The binder covers a patch of a BolA-like protein made mostly of loops, with a little helix and strand beside them. It is a nanobody of 115 residues, numbered sequentially along the chain rather than by an antibody scheme. All structures and binding effects described here are computed; none is measured.

Target: MATEEKPIETAILKVLKEKLQPKHLEVINESYMHNVPKGAETHFKVYIVADEFESMTLIKRHRLVNGILKEALDWKFPHALSIDAKSTSQWDPNYATEKSPNCKGGFGK

Starting binder: QLQLVESGGGLVQAGGSMRLSCAASRNIADYLVGWHRQAPGKQRELVAKIYDGMPDYADSVKGRFTISRDNTKNTVYLQMNSLKVEDTAVYYCAAYNYHTGAEYWGQGTQVTVSS

Folding the sequences together gives this model.
């Protein structure tokens, strides 16, 4: 198969939007923060806000998100996945606008 | 180009053990490598995968199957214990490179578990 640019990140965004209709969704590739080759899609953080989570414990939310992603990505599920899953009533938009403060490390002006 | 060749399949009695090998034509140390299986009339499913020494397993095989990797031999193994008739399938090895997005598949090896 031909190579794809950011195929894992794109698939995560697509499937979570389709399955959970989130109020808010951020998919952040954190691989560069680890000792892995550049361009790797091995480490992700998902921040997701969805109405469906209102009736779920935190463990169930994580299992649901993991299950959706495992099914969609099949065997290419990321090595590490950090999930912050909040219901709409728990959502603080200021918290959701978190910066990526140290991810620009090394370029410095 | 990366070639993957599976071996070690065959006929085995239920309750028995079998070890599959996936030999790569070149270094795959930084690849995600996975074993998949496809039973007749069923969709292909992930059985086990490994990246960076971290394995993951399908629920149906947890505790019975172990994936391991020997990077000095460019080979990934699947140790299958306590085999069940439902484990009967063609087993495929796949390798994915996160850095390039390249994905490669072997041709498969048949595993048949008889009761």
């Amino acid at each position: 198969m031909a190579t794809e640019e950011k195929p894992i990140e794109t698939a995560i965004l697509k499937v979570l939007k389709e399955k959970l209709q989130p109020k808010h969704l951020e998919v952040i590739n954190e691989s560069y923060m680890h000792n892995v080759p550049k361009g790797a899609e091995t480490h992700f953080k998902v921040y997701i806000v969805a109405d469906e989570f209102e009736s779920m414990t935190l463990i169930k939310r994580h299992r649901l998100v993991n299950g959706i992603l495992k099914e969609a990505l099949d065997w290419k599920f990321p090595h590490a996945l950090s999930i912050d899953a909040k219901s709409t009533s728990q959502w603080d938009p200021n918290y959701a606008t978190e910066k990526s403060p140290n991810c620009k490390g090394g370029f410095g002006k | 180009q990366l070639q993957l060749v599976e071996s070690g399949g065959g006929l085995v009695q239920a309750g028995g053990s079998m070890r599959l090998s996936c030999a790569a034509s070149r270094n795959i140390a930084d690849y995600l490598v996975g074993w998949h299986r496809q039973a007749p009339g069923k969709q292909r499913e992930l059985v086990a995968k490994i990246y960076d020494g971290m394995p993951d397993y399908a629920d149906s095989v947890k505790g019975r199957f172990t994936i391991s990797r020997d990077n000095t031999k460019n080979t990934v193994y699947l140790q299958m214990n306590s085999l069940k008739v439902e484990d009967t399938a063609v087993y495929y090895c796949a390798a994915y490179n996160y850095h390039t997005g390249a994905e490669y598949w072997g041709q498969g090896t048949q595993v048949t578990v008889s009761s």

In the starting model, target W75 is surrounded by binder L32, H36, L46, A94, Y96 and E103. Binder Y98 and H99 reach a second target loop, between P37 and T42.

The first mutant, G34I, replaces a CDR1 glycine that grazes target W75. With it introduced, predicted affinity falls. No reliable bound structure emerges, but the branched side chain probably takes space that the tryptophan needs.

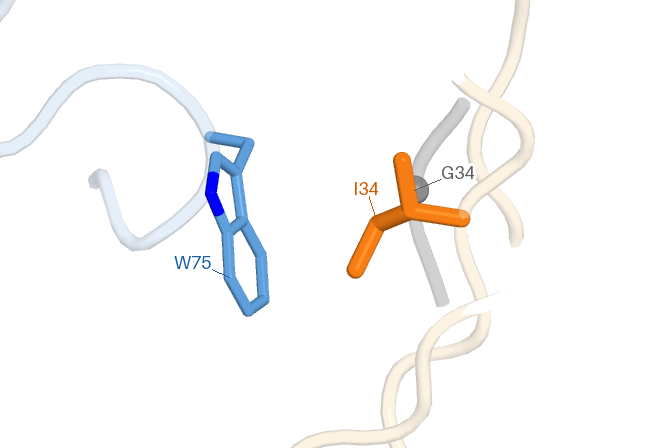
G34I beside target W75, with the old side chain gray, the new one orange and the target blue. Here and below, any dashes link polar atoms that lie close in one sampled model; the description keeps to bonds found in a majority of the models.

G34A+E103P puts a methyl group at the same site and removes the CDR3 glutamate that hydrogen-bonds to target W75 and forms a salt bridge with K76. Predicted binding is weaker than for the start, and the binder's placement is uncertain. Crowding, the lost charge pair or proline's rigid backbone could each be responsible.

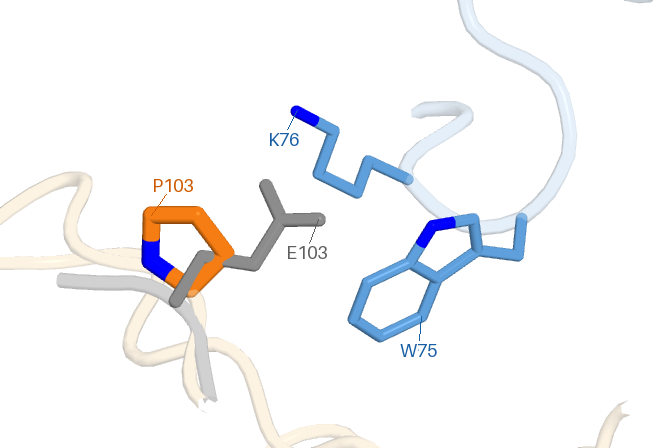
E103P with target W75 and K76.

G34V+Y96R alters the glycine along with a CDR3 tyrosine lying against target I8, W75 and K76. This mutant is predicted to bind far more weakly. Its contacts cannot be assigned, though arginine plausibly suits that largely nonpolar site poorly.

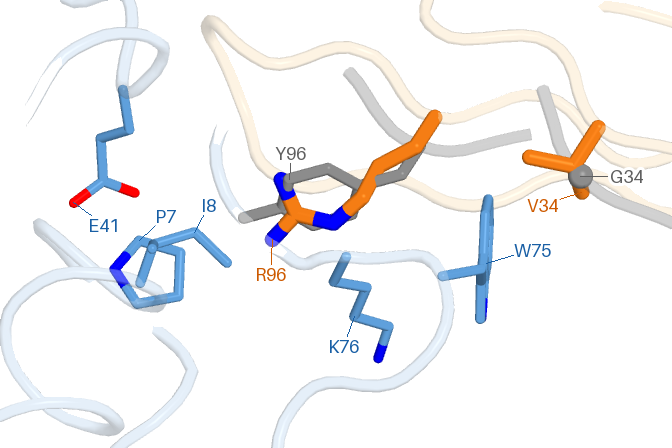
G34V+Y96R with target I8, W75 and K76.

D56Q neutralizes a CDR2 aspartate that has no lasting contact with the target. It appears to leave predicted binding about the same. The glutamine also finds no partner. Elsewhere, binder Y98 gains a backbone hydrogen bond with target E41, perhaps offsetting the contacts that binder K49 loses with target F77 and binder E103 with target W75. The edit is not kept.

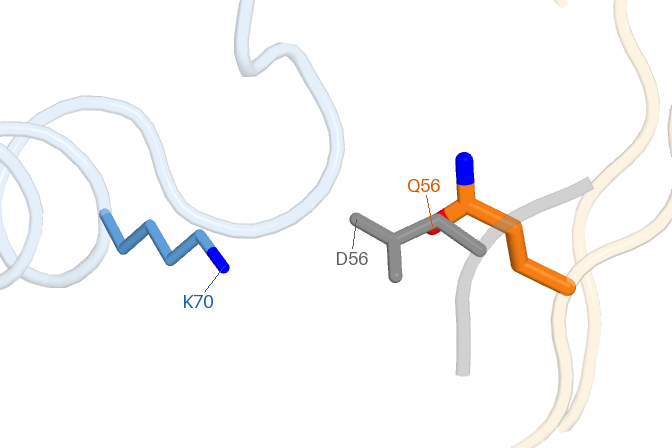
D56Q with target K70.

Y31L+H99Y changes a CDR1 tyrosine without a steady partner and a CDR3 histidine resting on target P37 and A40. The computed result is no net effect, so the start is retained. L31 stays free, while Y99 extends to target V36. The backbone bond to target E41 appears again and hydrogen bonds to F77 and W75 go, suggesting an even trade.

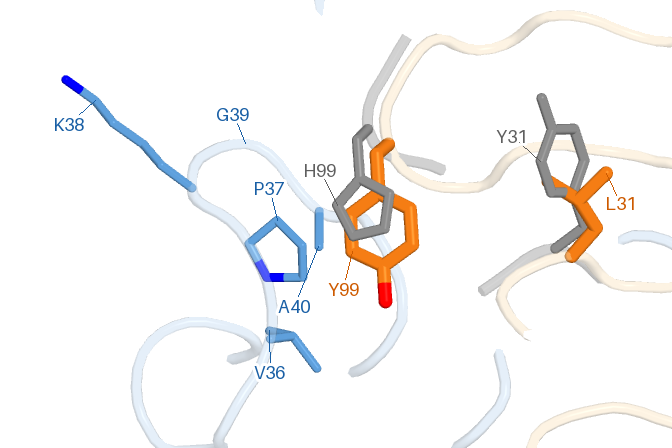
Y31L+H99Y with target V36, P37 and A40.

K49Y+Y96M replaces the CDR2 lysine that hydrogen-bonds to the backbone of target W75 and F77, plus the ring beside target I8. Predicted affinity drops sharply, leaving no dependable model of the complex. Tyrosine probably cannot reproduce the lysine's bonds, and flexible methionine may fill a flat ring's place poorly.

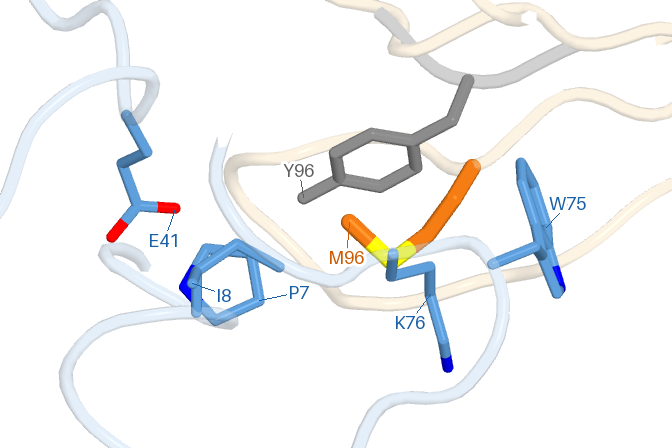
Y96M with target I8, W75 and K76.

Y51R+E103D swaps a CDR2 tyrosine touching target T42 and H79 and shortens the glutamate at target W75 and K76. Binding is predicted to be essentially unchanged, and neither edit carries forward. The binder shifts: R51 keeps T42 and bonds to the K76 backbone, while D103 holds the salt bridge but loses W75. New contacts from binder D52 to target V36 and P37 may help balance those that binder Y98 loses with E41 and T42.

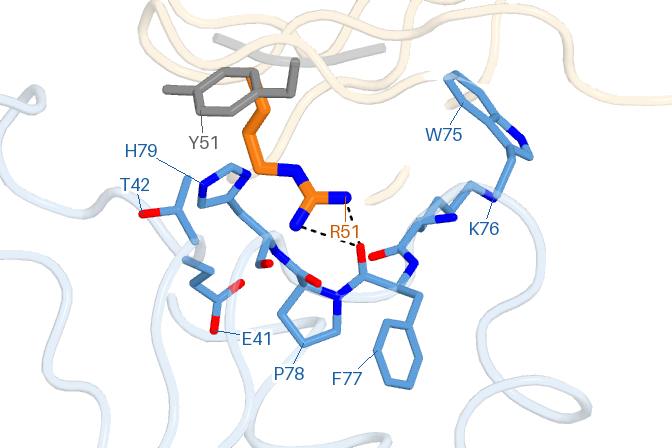
Y51R with target T42, K76 and H79.

Y98D+E103D pairs that shorter acid with the loss of a CDR3 tyrosine that lies against target I8, E41 and T42 and bonds to the F77 backbone. The mutant is a weaker predicted binder, with no settled position. Since E103D is tolerated alongside Y51R, suspicion falls on D98, which is short and brings negative charge near target E41.

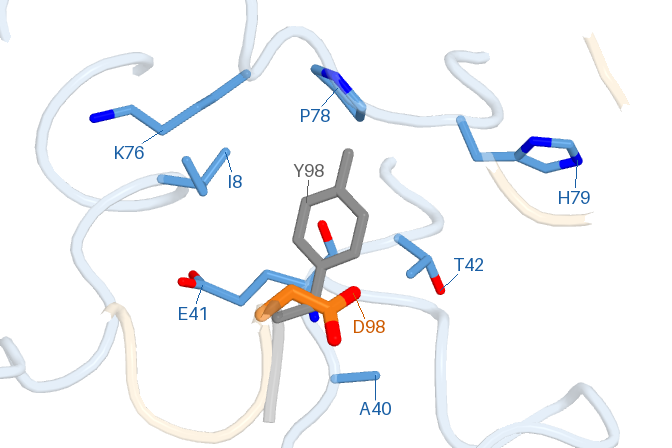
Y98D laid onto the earlier design's pose, with target I8, E41 and T42.

Y96E changes only the tyrosine that meets target I8, W75 and K76. It appears to impair predicted binding. The new contacts are unresolved, but any attraction to K76 seems a poor substitute for an aromatic surface.

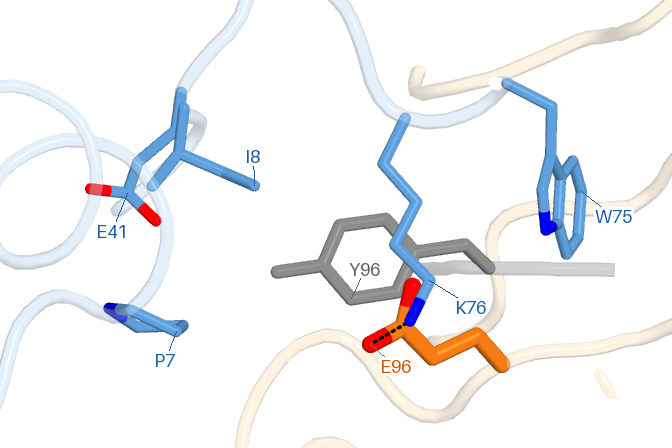
Y96E with target I8, W75 and K76.

V33S+K49N changes a CDR1 valine at the fringe of target W75 and the lysine that bonds to the target backbone. What follows is a predicted loss of binding, without a trustworthy structure. Asparagine may be too short to reach the carbonyls, and serine may support CDR1 less well.

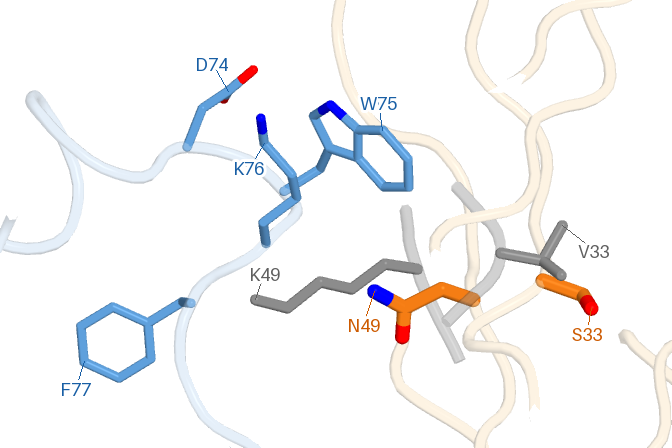
V33S+K49N with target W75, K76 and F77.

L32N+Y98P removes a CDR1 leucine in contact with target W75 and K76, and the tyrosine spanning target I8, E41 and T42. Computed affinity falls, and no clear binding mode remains. Both edits give up nonpolar surface, and proline may also distort CDR3.

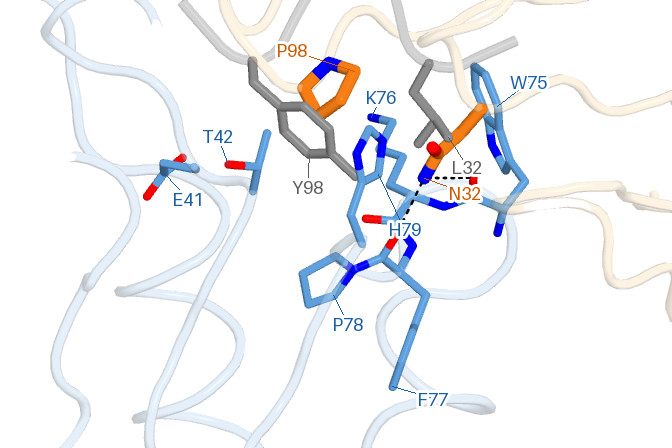
L32N+Y98P with target E41, T42, W75 and K76.

G34M+Y98I places hydrophobic side chains at the glycine near target W75 and the tyrosine bonded to target F77. Predicted binding weakens. The geometry is uncertain, but methionine likely crowds W75, and isoleucine's side chain cannot donate a hydrogen bond.

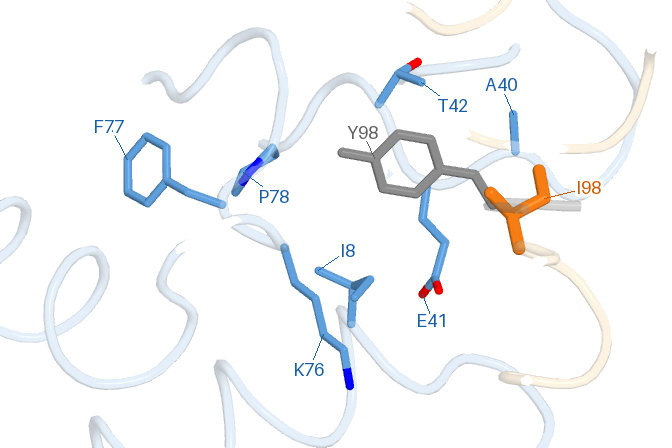
Y98I with target I8, E41, T42 and F77.

Y98R+T100Y changes the same tyrosine and a CDR3 threonine that brushes target T3 and E4. The predicted binding is comparable to that of the start, which remains the best design so far. R98 keeps the E41 contact and the F77 backbone bond, while Y100 only skims the target's N-terminal stretch. A long hydrogen-bond donor may therefore suffice at position 98.

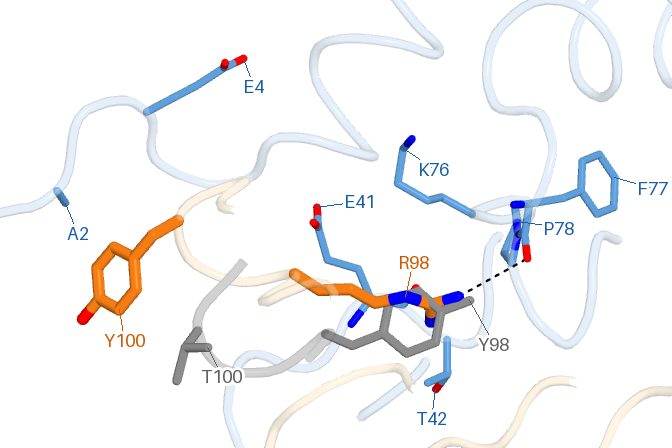
Y98R+T100Y with target A2, E4, E41 and F77.

G34K+T100L replaces two residues in light contact, the glycine with target W75 and the threonine with target T3 and E4. It appears to impair predicted binding severely. No convincing complex forms, and burying a long, charged side chain beside W75 is the likelier cause.

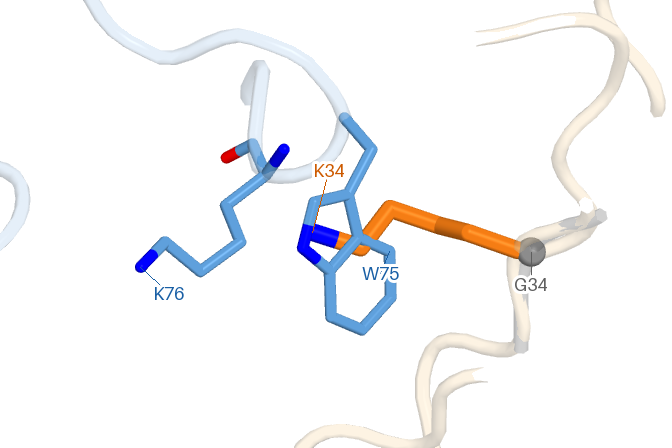
G34K laid onto the earlier design's pose, with target W75 and K76.

D52G+Y96F removes a CDR2 aspartate with no steady contact and takes the hydroxyl off the ring at target I8, W75 and K76. A large predicted enhancement follows, making this the best design so far. F96 keeps those partners and adds target P7. G52 sits lightly against target P37, while binder Y51 gains P37 and A40 and binder M54 gains V36. Phenylalanine may better suit the nonpolar site, and glycine may let CDR2 approach the target loop, but their shares cannot be separated.

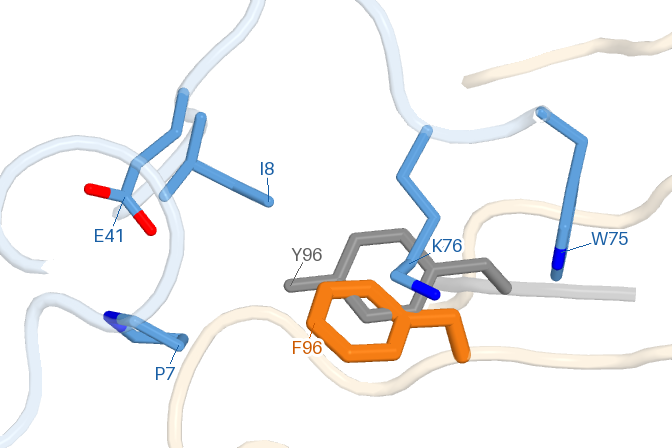
Y96F with target P7, I8, W75 and K76.

Built on that design, Y51T+G52A shrinks the tyrosine now touching target P37, A40 and T42 and adds a methyl group near P37. Predicted affinity rises, and both edits carry forward. T51 retains only T42, while A52 and binder D30 settle against P37. Binder Y98 trades target T42 for A40. Removing the bulky ring may let the loops fit more closely.

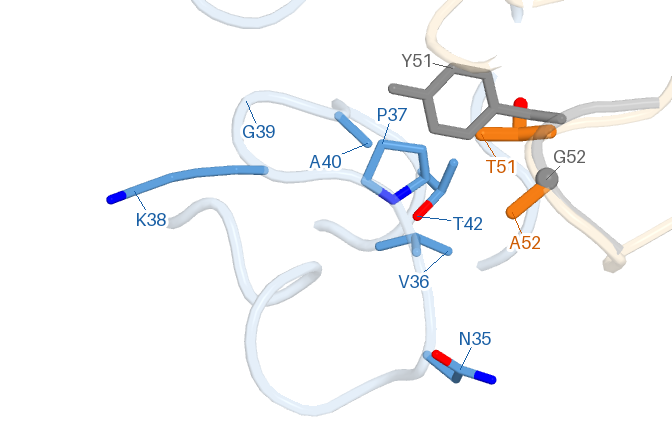
Y51T+G52A with target P37, A40 and T42.

G34N+A94L enlarges both the glycine bordering target W75 and a CDR3 alanine pressed against it. Predicted binding is far weaker than for the best design so far, so both edits are dropped. The binder cannot be placed reliably, probably because the larger side chains fill the tryptophan's pocket.

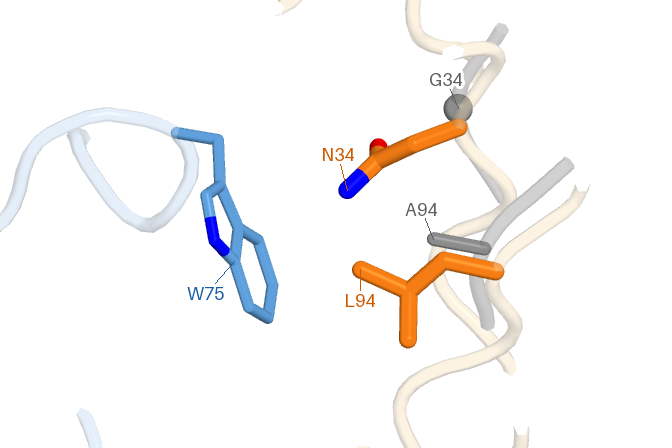
G34N+A94L with target W75.

A52G removes the methyl group resting on target P37, leaving T51 and F96 in place. This mutant is a stronger predicted binder and is kept. G52 makes only faint contact with P37, but binder T51 now reaches target V36. Room or backbone freedom in CDR2 seems to be worth more than the methyl's contact.

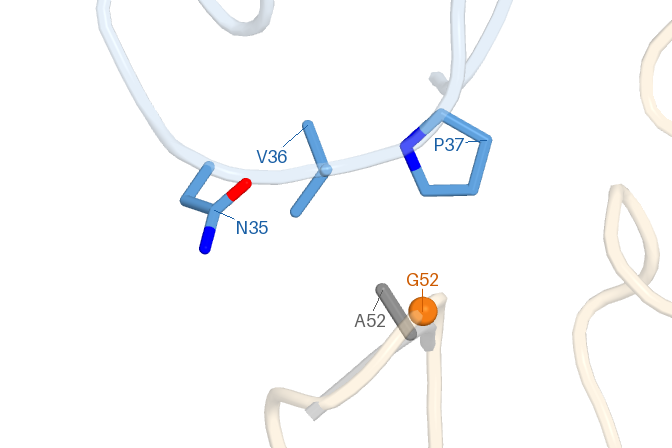
A52G with target N35, V36 and P37.

The best design overall is Y51T+D52G+Y96F, predicted to bind far better than the start, with a confidently modelled interface. It differs from the D52G+Y96F mutant only by Y51T, so threonine is favored over tyrosine in that background.

Final binder: QLQLVESGGGLVQAGGSMRLSCAASRNIADYLVGWHRQAPGKQRELVAKITGGMPDYADSVKGRFTISRDNTKNTVYLQMNSLKVEDTAVYYCAAFNYHTGAEYWGQGTQVTVSS

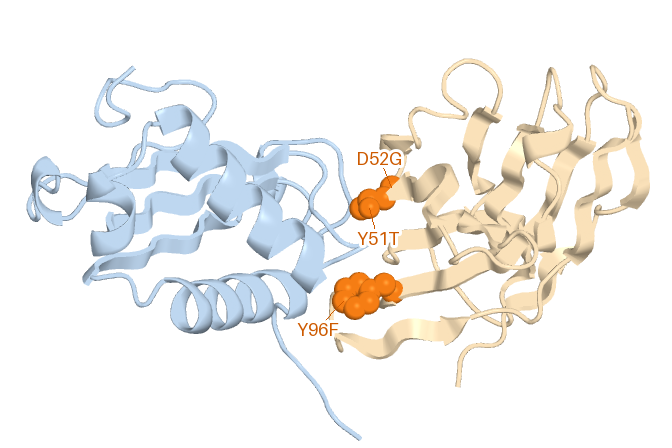
The whole final complex, with the target pale blue, the binder pale orange and the side chains that differ from the start as orange spheres.

Above all, the predictions favor an open, largely nonpolar pocket for target W75, lined by binder L32, H36, L46, A94 and F96. They favor glycine at binder position 34, where every mutant with a side chain fares worse, and an aromatic ring at 96, with phenylalanine in the best design. Around the pocket, binder K49 bonds to the target backbone and an acid at 103 pairs with target K76. Position 98 appears to want a long side chain such as tyrosine or arginine, although its bond to target F77 is absent from the final model.

Facing target V36, P37 and T42, the predictions favor a compact CDR2, with threonine at 51 and glycine at 52, while binder M54 and D56 meet target H79. They argue against bulk around the tryptophan pocket, a charge at 96, replacing K49, and short or acidic residues at 98, though much of that evidence comes from paired edits.